The target was a nucleoplasmin-like domain-containing protein from Naegleria, possibly a single domain of it: MSTQLHLFVKELPASEEDPAKIFIKSLNSTSSEFELVFEDSTGEVDKELVLDLPLPSIARAHKIELKLVLPEVGFEKVFTFNLTDDGVYVLLDGTEGLKYKQQKTSF

The starting design was a helical minibinder of 66 residues: SIREIIEIVELIIRSERRILQILTEMAEQGVGPEEARRLFRRVPFLMRYVRRLRRRLEREIREAQQ

This is the structural model for those sequences.
Amino acid sequence: MSTQLHLFVKELPASEEDPAKIFIKSLNSTSSEFELVFEDSTGEVDKELVLDLPLPSIARAHKIELKLVLPEVGFEKVFTFNLTDDGVYVLLDGTEGLKYKQQKTSF
Amino acid sequence: SIREIIEIVELIIRSERRILQILTEMAEQGVGPEEARRLFRRVPFLMRYVRRLRRRLEREIREAQQ
Repeated sequence: MSTQLHLFVKELPASEEDPAKIFIKSLNSTSSEFELVFEDSTGEVDKELVLDLPLPSIARAHKIELKLVLPEVGFEKVFTFNLTDDGVYVLLDGTEGLKYKQQKTSF
Repeated sequence: SIREIIEIVELIIRSERRILQILTEMAEQGVGPEEARRLFRRVPFLMRYVRRLRRRLEREIREAQQ
């Protein structure tokens, strides 16, 4: 069973030498490792990514870890959110530093 | 929140250190013209980023004082 993560990425600081990267780790993956899902070297992206993620049939742990790596400004952070069968919308907006939001409807 | 203010300040500090690192590298290493162009374009980007961070910091401080 799977559900959708809608990941909105806007103007994350990046360069060709130090690209912005986003990794996802799912609790229900047979691998418990972060997997790269987005990379940008321009700093000018404004785009939506749609990722199909496994949704466990047993409700104990629906957590996703999103690791944001911004080497251009020497920053790294892990965000945690709950995944539901309705999907989830996540915003990573670098326009005014770093803004993170998650919600059940589109942005 | 105070945590958001701390994070903004950390991003400002890291970005300004990155600017200094880039300018120092250009001054000390005698980089080639293509490398110099790449490094020099990064400085204006980081300067704009810091300006946006400082404006956001001012808003967050004003809101925290209320």

The site on the target combined strand residues (Gly74, Phe75, Lys77, Leu98 and Lys99) with neighboring loops. Pro13, Val73, Phe75 and Leu98 offered nonpolar surface, while the loops were rich in glycines and acids, including Glu11, Glu17, Asp18, Glu72 and Glu96.

Structures and outcomes alike were computed by a prediction model, with nothing measured in the laboratory. Each variant was built on the running best, initially the starting design, which could not be placed reliably on the target.

## Variant 1: L11P, R42P and L46G

The predicted effect of L11P, R42P and L46G on binding was detrimental. Neither design had a dependable pose, so contacts could not explain the loss. Proline and glycine both tend to destabilize helices, and these mutations may have disturbed the binder's first helix (position 11) and its second (42 and 46).

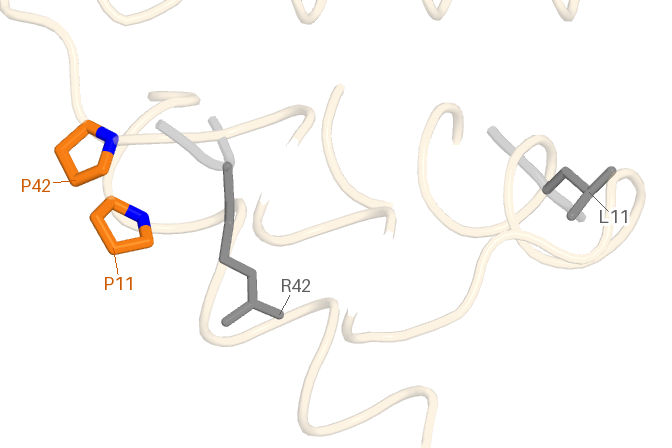
R42P and L11P, with the old binder laid onto the new pose and old side chains gray, new ones orange and target residues blue, though none is near enough to appear here. These views use one predicted model apiece and draw its polar contacts as dashes; some don't hold up in repeat predictions, and the text doesn't count them.

## Variant 2: R18V, R42Y and L53Y

Carrying R18V, R42Y and L53Y, the binder was expected to attach less firmly. Each helix lost a positive charge, and the second gained two aromatic rings. The pose remained uncertain, and no mutation could be blamed individually.

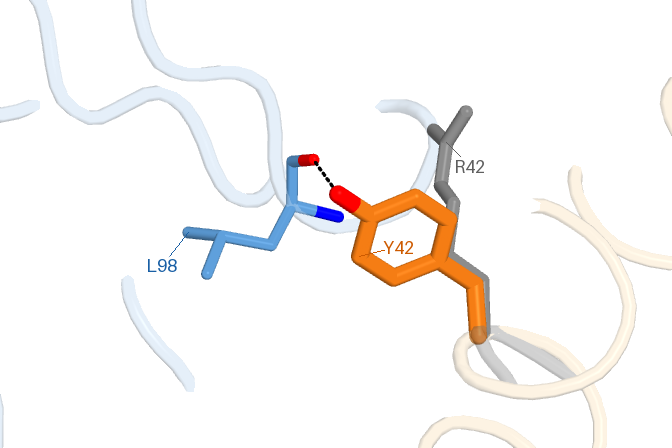
R42Y near target Leu98, with the old binder laid onto the new pose.

## Variant 3: L11R

Once L11R was introduced, the modelled interaction weakened. A long, charged side chain replaced a nonpolar one on the first helix. This may have removed useful hydrophobic surface, although there were no trustworthy contacts to confirm it.

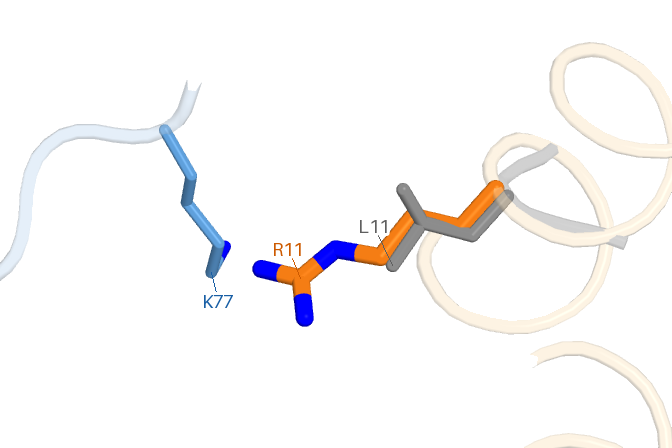
L11R near target Lys77, with the old binder laid onto the new pose.

## Variant 4: R56Y

Against the running best, R56Y gave weaker predicted binding. It exchanged a flexible cation on the second helix for a neutral aromatic ring. With the binder's placement still unresolved, the cause was unclear.

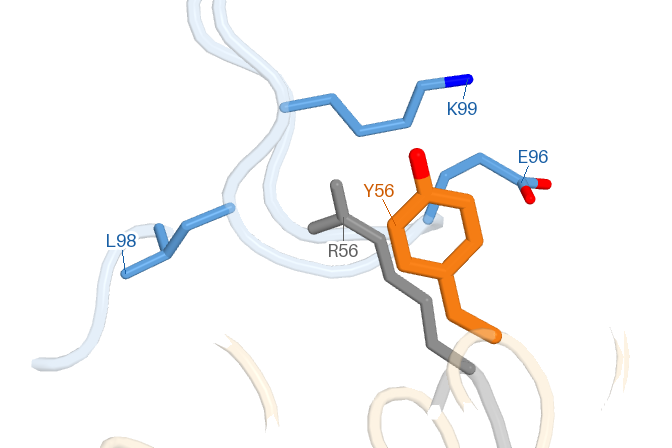
R56Y with target Glu96, Leu98 and Lys99.

## Variant 5: R56M

The R56M form was predicted to grip the target less tightly, again without a settled pose. Methionine kept much of arginine's length and flexibility, which suggested that the charged, hydrogen-bonding tip mattered. The starting design remained the running best.

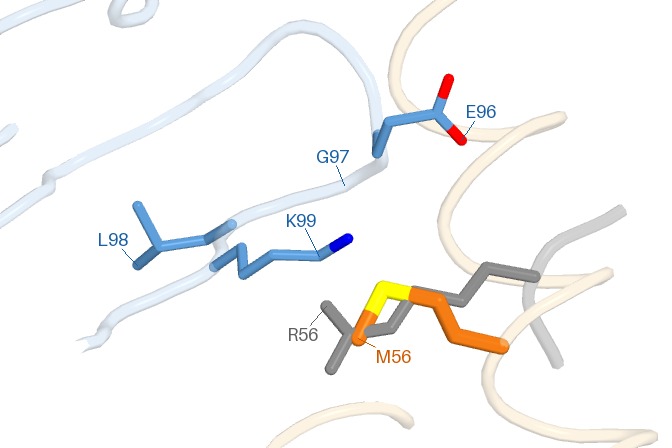
R56M with target Glu96, Gly97, Leu98 and Lys99.

## Variant 6: Y49W

The computed effect of Y49W on binding was strongly favorable. Where the Tyr49 binder had lacked a defined position, Trp49 on the second helix now rested against target Pro13, Gly94 and Leu98. The indole, larger and more hydrophobic than tyrosine's phenol, probably spanned this nonpolar patch more completely and anchored the helix. The variant became the running best, and Y49W was carried forward.

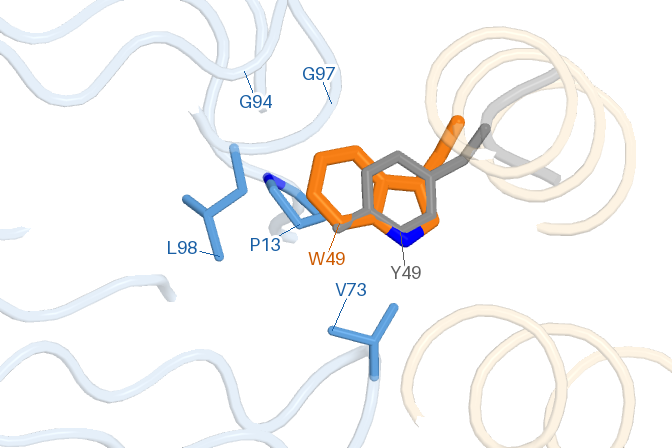
Y49W with target Pro13, Val73, Gly94, Gly97 and Leu98.

## Variant 7: E7D

With E7D, the binder was predicted to attach far less firmly. Glu7, on its first helix, had lain against target Lys77 and formed a salt bridge with it, whereas Asp7 only grazed that lysine. Because the charge was unchanged, the likely problem was reach: aspartate is shorter by one methylene group.

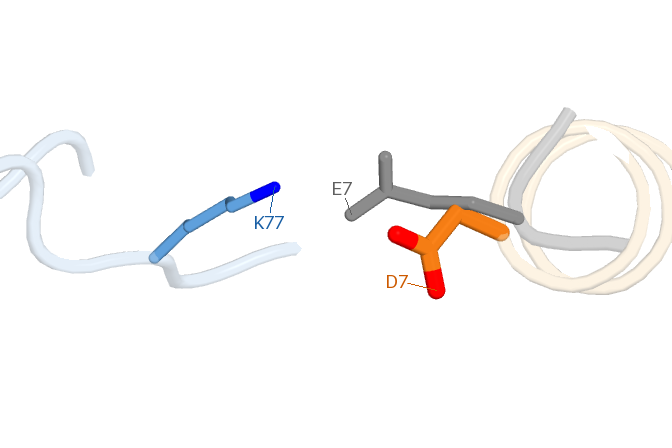
E7D with target Lys77.

## Variant 8: R56Y

When R56Y was introduced alongside Trp49, the predicted interaction weakened sharply. Binder Arg56 had leaned on target Gly97 and hydrogen-bonded to the backbone of Gly97 and Leu98. With tyrosine, the complex lost its reliable pose. A rigid ring bearing one hydroxyl was presumably a poor substitute for arginine's several hydrogen-bond donors on a flexible arm.

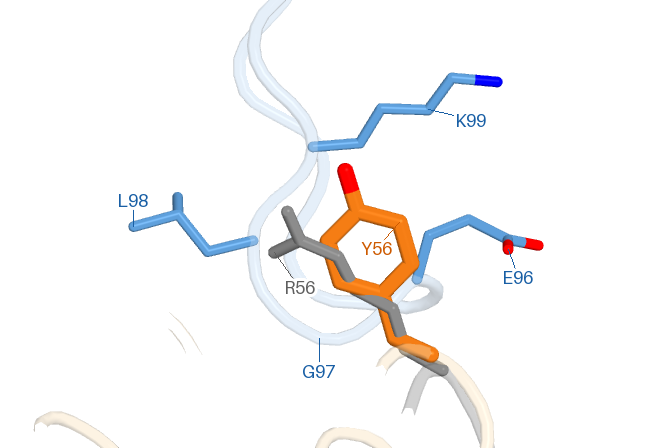
R56Y with target Glu96, Gly97, Leu98 and Lys99.

## Variant 9: R56A

Compared with the running best, R56A was far weaker in modelled binding. Alanine had no side-chain donors to replace the bonds to target Gly97 and Leu98, and the placement became uncertain. Since small, aromatic and flexible nonpolar replacements had all fared worse, loss of the guanidinium group seemed a better explanation than crowding.

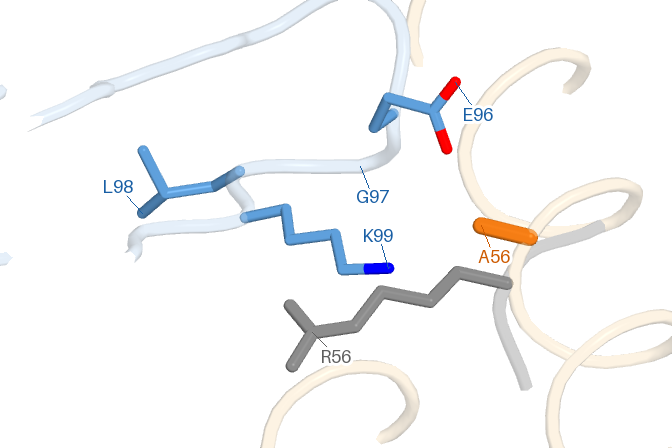
R56A with target Glu96, Gly97, Leu98 and Lys99.

## Variant 10: L11Q

The L11Q form was expected to hold the target much less tightly. Binder Leu11 had nestled against target Val73 and Phe75, while the glutamine variant had no clear binding arrangement. An amide is costly to strip of water against nonpolar partners. The earlier loss with arginine also fitted a need for a hydrophobic side chain here.

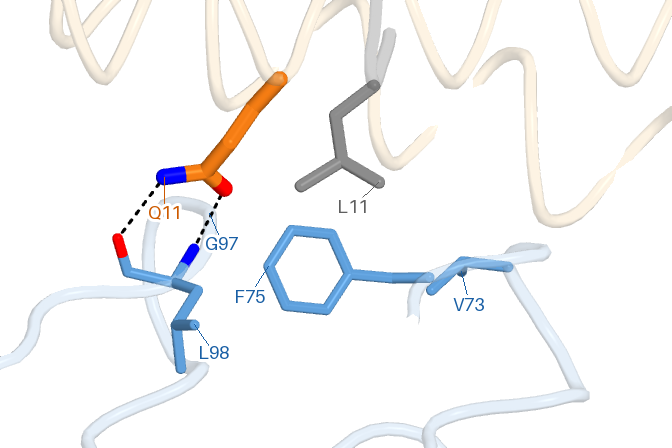
L11Q with target Val73, Phe75, Gly97 and Leu98.

## Variant 11: R14Q

The effect of R14Q on predicted binding was severely detrimental. Arg14, on the binder's first helix, had hydrogen-bonded to the backbone of target Gly74, and with glutamine no dependable pose emerged. The shorter polar side chain may have failed to reach that backbone while offering little in exchange.

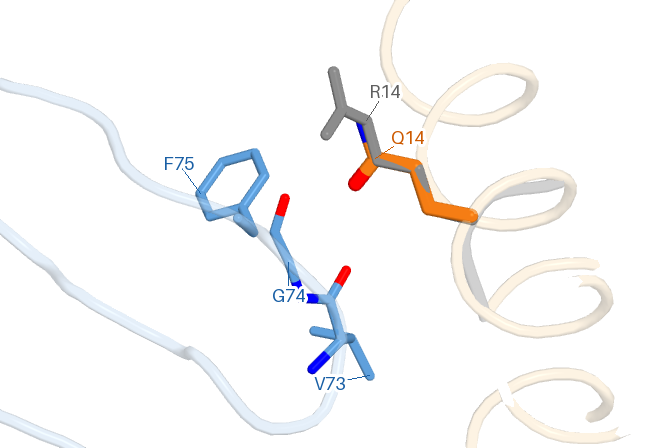
R14Q with target Val73, Gly74 and Phe75, the variant laid onto the earlier design's pose.

## Variant 12: S15E

Carrying S15E, the binder was computed to attach much less firmly. Ser15 on its first helix had only brushed target Val73, yet glutamate left the pose in doubt. The larger, negative side chain may have crowded the interface or been repelled by target Glu72. A residue that made little contact was thus not necessarily free to change.

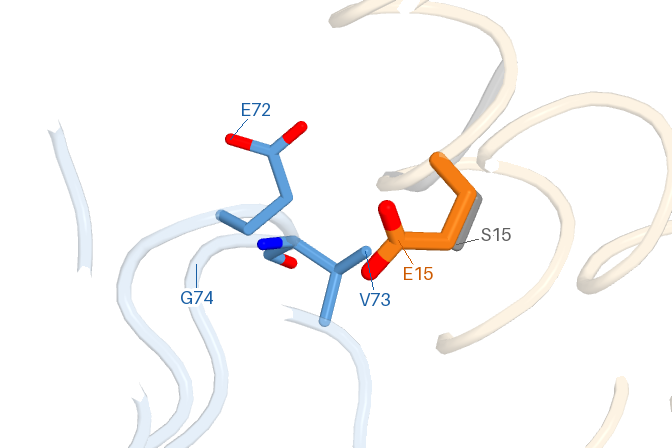
S15E with target Glu72, Val73 and Gly74, the variant laid onto the earlier design's pose.

## Variant 13: L46K

Once L46K was introduced, the modelled interaction weakened greatly. Leu46, on the binder's second helix, had rested on target Glu72, and Lys46 formed both a salt bridge and a backbone hydrogen bond with it. Binder Trp49 also gained contact with target Gly97, and binder Arg52 a hydrogen bond to the backbone of target Gly94.

These gains did not explain the outcome. Possibly, partly burying a charge cost more than the new bonds returned. The running best still carried Y49W alone.

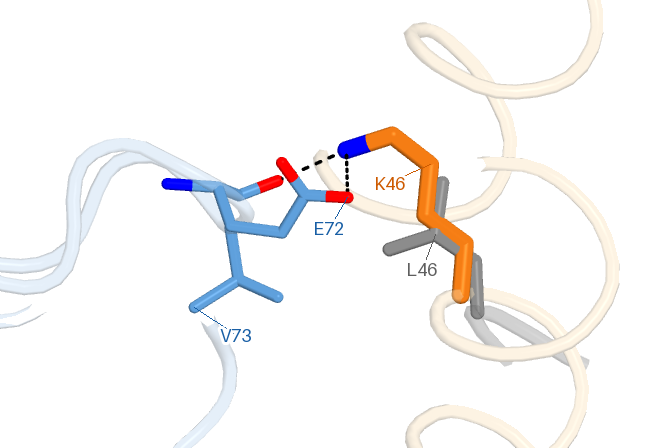
L46K with target Glu72 and Val73.

## Variant 14: E25R

Against the running best, E25R gave stronger predicted binding. Neither side chain at this first-helix position made lasting contact with the target. Elsewhere, binder Arg42 traded a salt bridge with target Asp18 for a hydrogen bond to the backbone of target Ala14, which did not obviously account for the gain. A more positive binder may simply have suited the acidic loops. E25R joined Y49W in the running best.

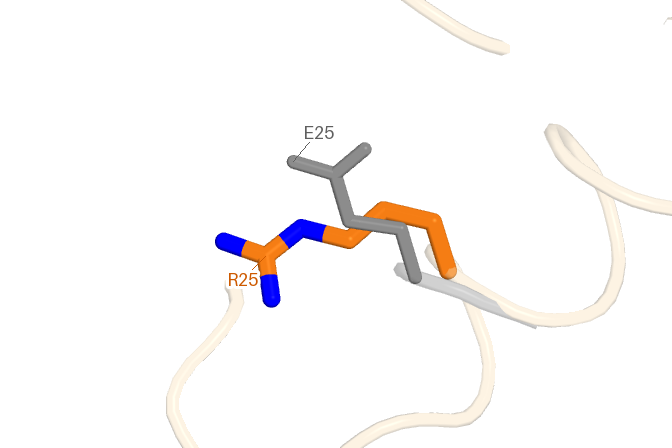
E25R, with no target residue near enough to be drawn.

## Variant 15: R3E, R14L and I22L

The form bearing R3E, R14L and I22L was predicted to grip the target more tightly. All three lay on the first helix, where positions 3 and 22 had no persistent target contact before or after. Binder Leu14 gave up arginine's hydrogen bond to target Gly74 and settled against target Phe75. That nonpolar contact may have supplied the compensation that glutamine had lacked.

Binder Arg18 also gained a salt bridge with target Asp18 and hydrogen bonds to the backbone of target Pro71 and Glu72. Meanwhile, binder Arg42 lost its bond to target Ala14, and binder Leu46 its packing against target Glu72. No mutation could be credited alone, and all three were carried forward.

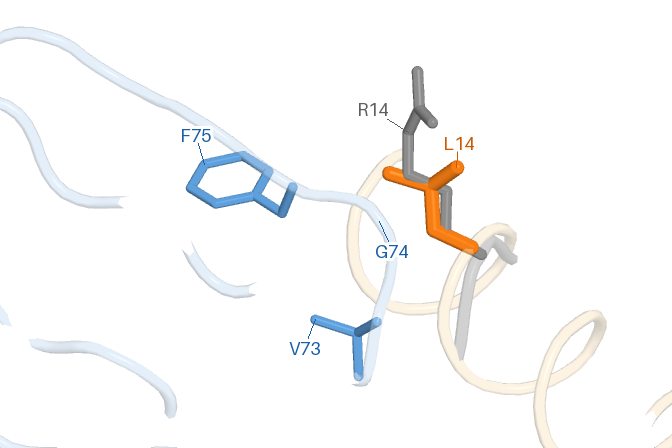
R14L with target Val73, Gly74 and Phe75.

## Variant 16: L22F, R25Q and F45H

The predicted effect of L22F, R25Q and F45H on binding was roughly neutral. Binder Phe22 just reached target Glu72, and position 25 still had no regular partner. On the second helix, Phe45 had lain against target Pro13 and Gly43, whereas His45 only skimmed target Thr42 and Glu44.

Binder Arg42 gained a hydrogen bond to target Ser15, and binder Arg48 a salt bridge with target Glu11. These may have offset the lost packing, but the individual effects could not be separated. The mutations were not retained.

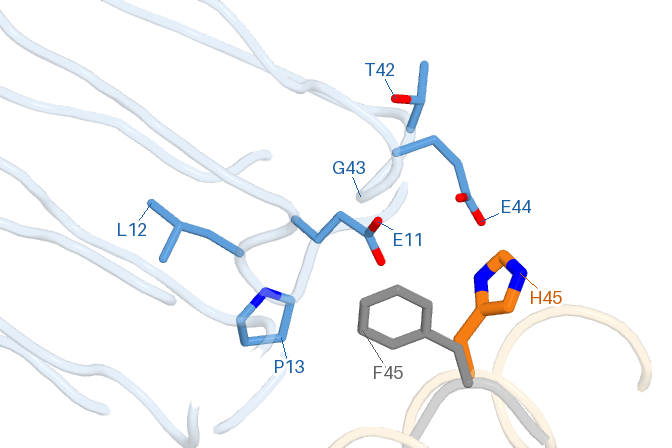
F45H with target Glu11, Leu12, Pro13, Thr42, Gly43 and Glu44.

## What the predictions favored

The overall best was variant 15, carrying R3E, R14L, I22L, E25R and Y49W: SIEEIIEIVELIILSERRILQLLTRMAEQGVGPEEARRLFRRVPFLMRWVRRLRRRLEREIREAQQ

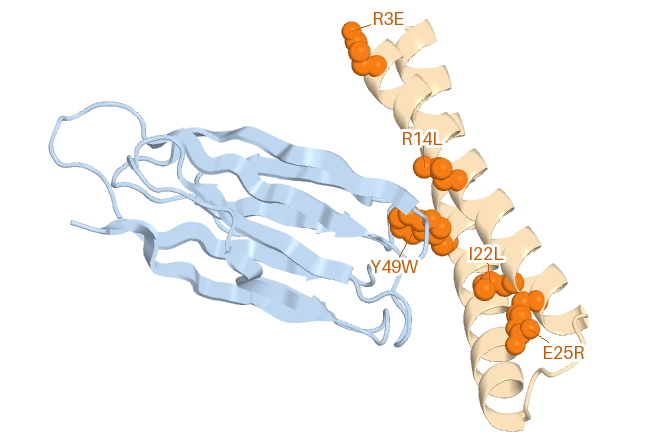
The whole final complex, with the target pale blue, the binder pale orange and side chains that differ from the start as orange spheres.

This design had a confidently modelled interface and far better predicted binding than the start. The predictions favored a hydrophobic center, most clearly tryptophan at binder position 49 against target Pro13, Gly94 and Leu98. Binder Leu11 and Leu14 covered target Phe75, with Leu11 also reaching target Leu98. Binder Phe45 met target Pro13 and Gly43, and binder Leu53 met target Gly97, although neither was tested alone.

Around that center, the favored side chains were long and charged. Binder position 7 needed glutamate's reach toward target Lys77, and position 56 favored arginine for the backbone of target Gly97 and Leu98. Other binder arginines paired with the target's acids: Arg18 with Asp18 and Glu72, Arg38 with Glu17, Arg42 with Glu17, Asp18 and Glu72, Arg52 with Glu11, and Arg59 with Glu96.

On the binder, the predictions disfavored shortening Glu7, making position 11 polar, and replacing Arg56. They also went against glutamine at 14, glutamate at 15, lysine at 46 and, tentatively, helix-breaking residues. Added positive charge was favorable at position 25, outside the contact surface, but detrimental in place of Leu46, even though it formed a salt bridge there.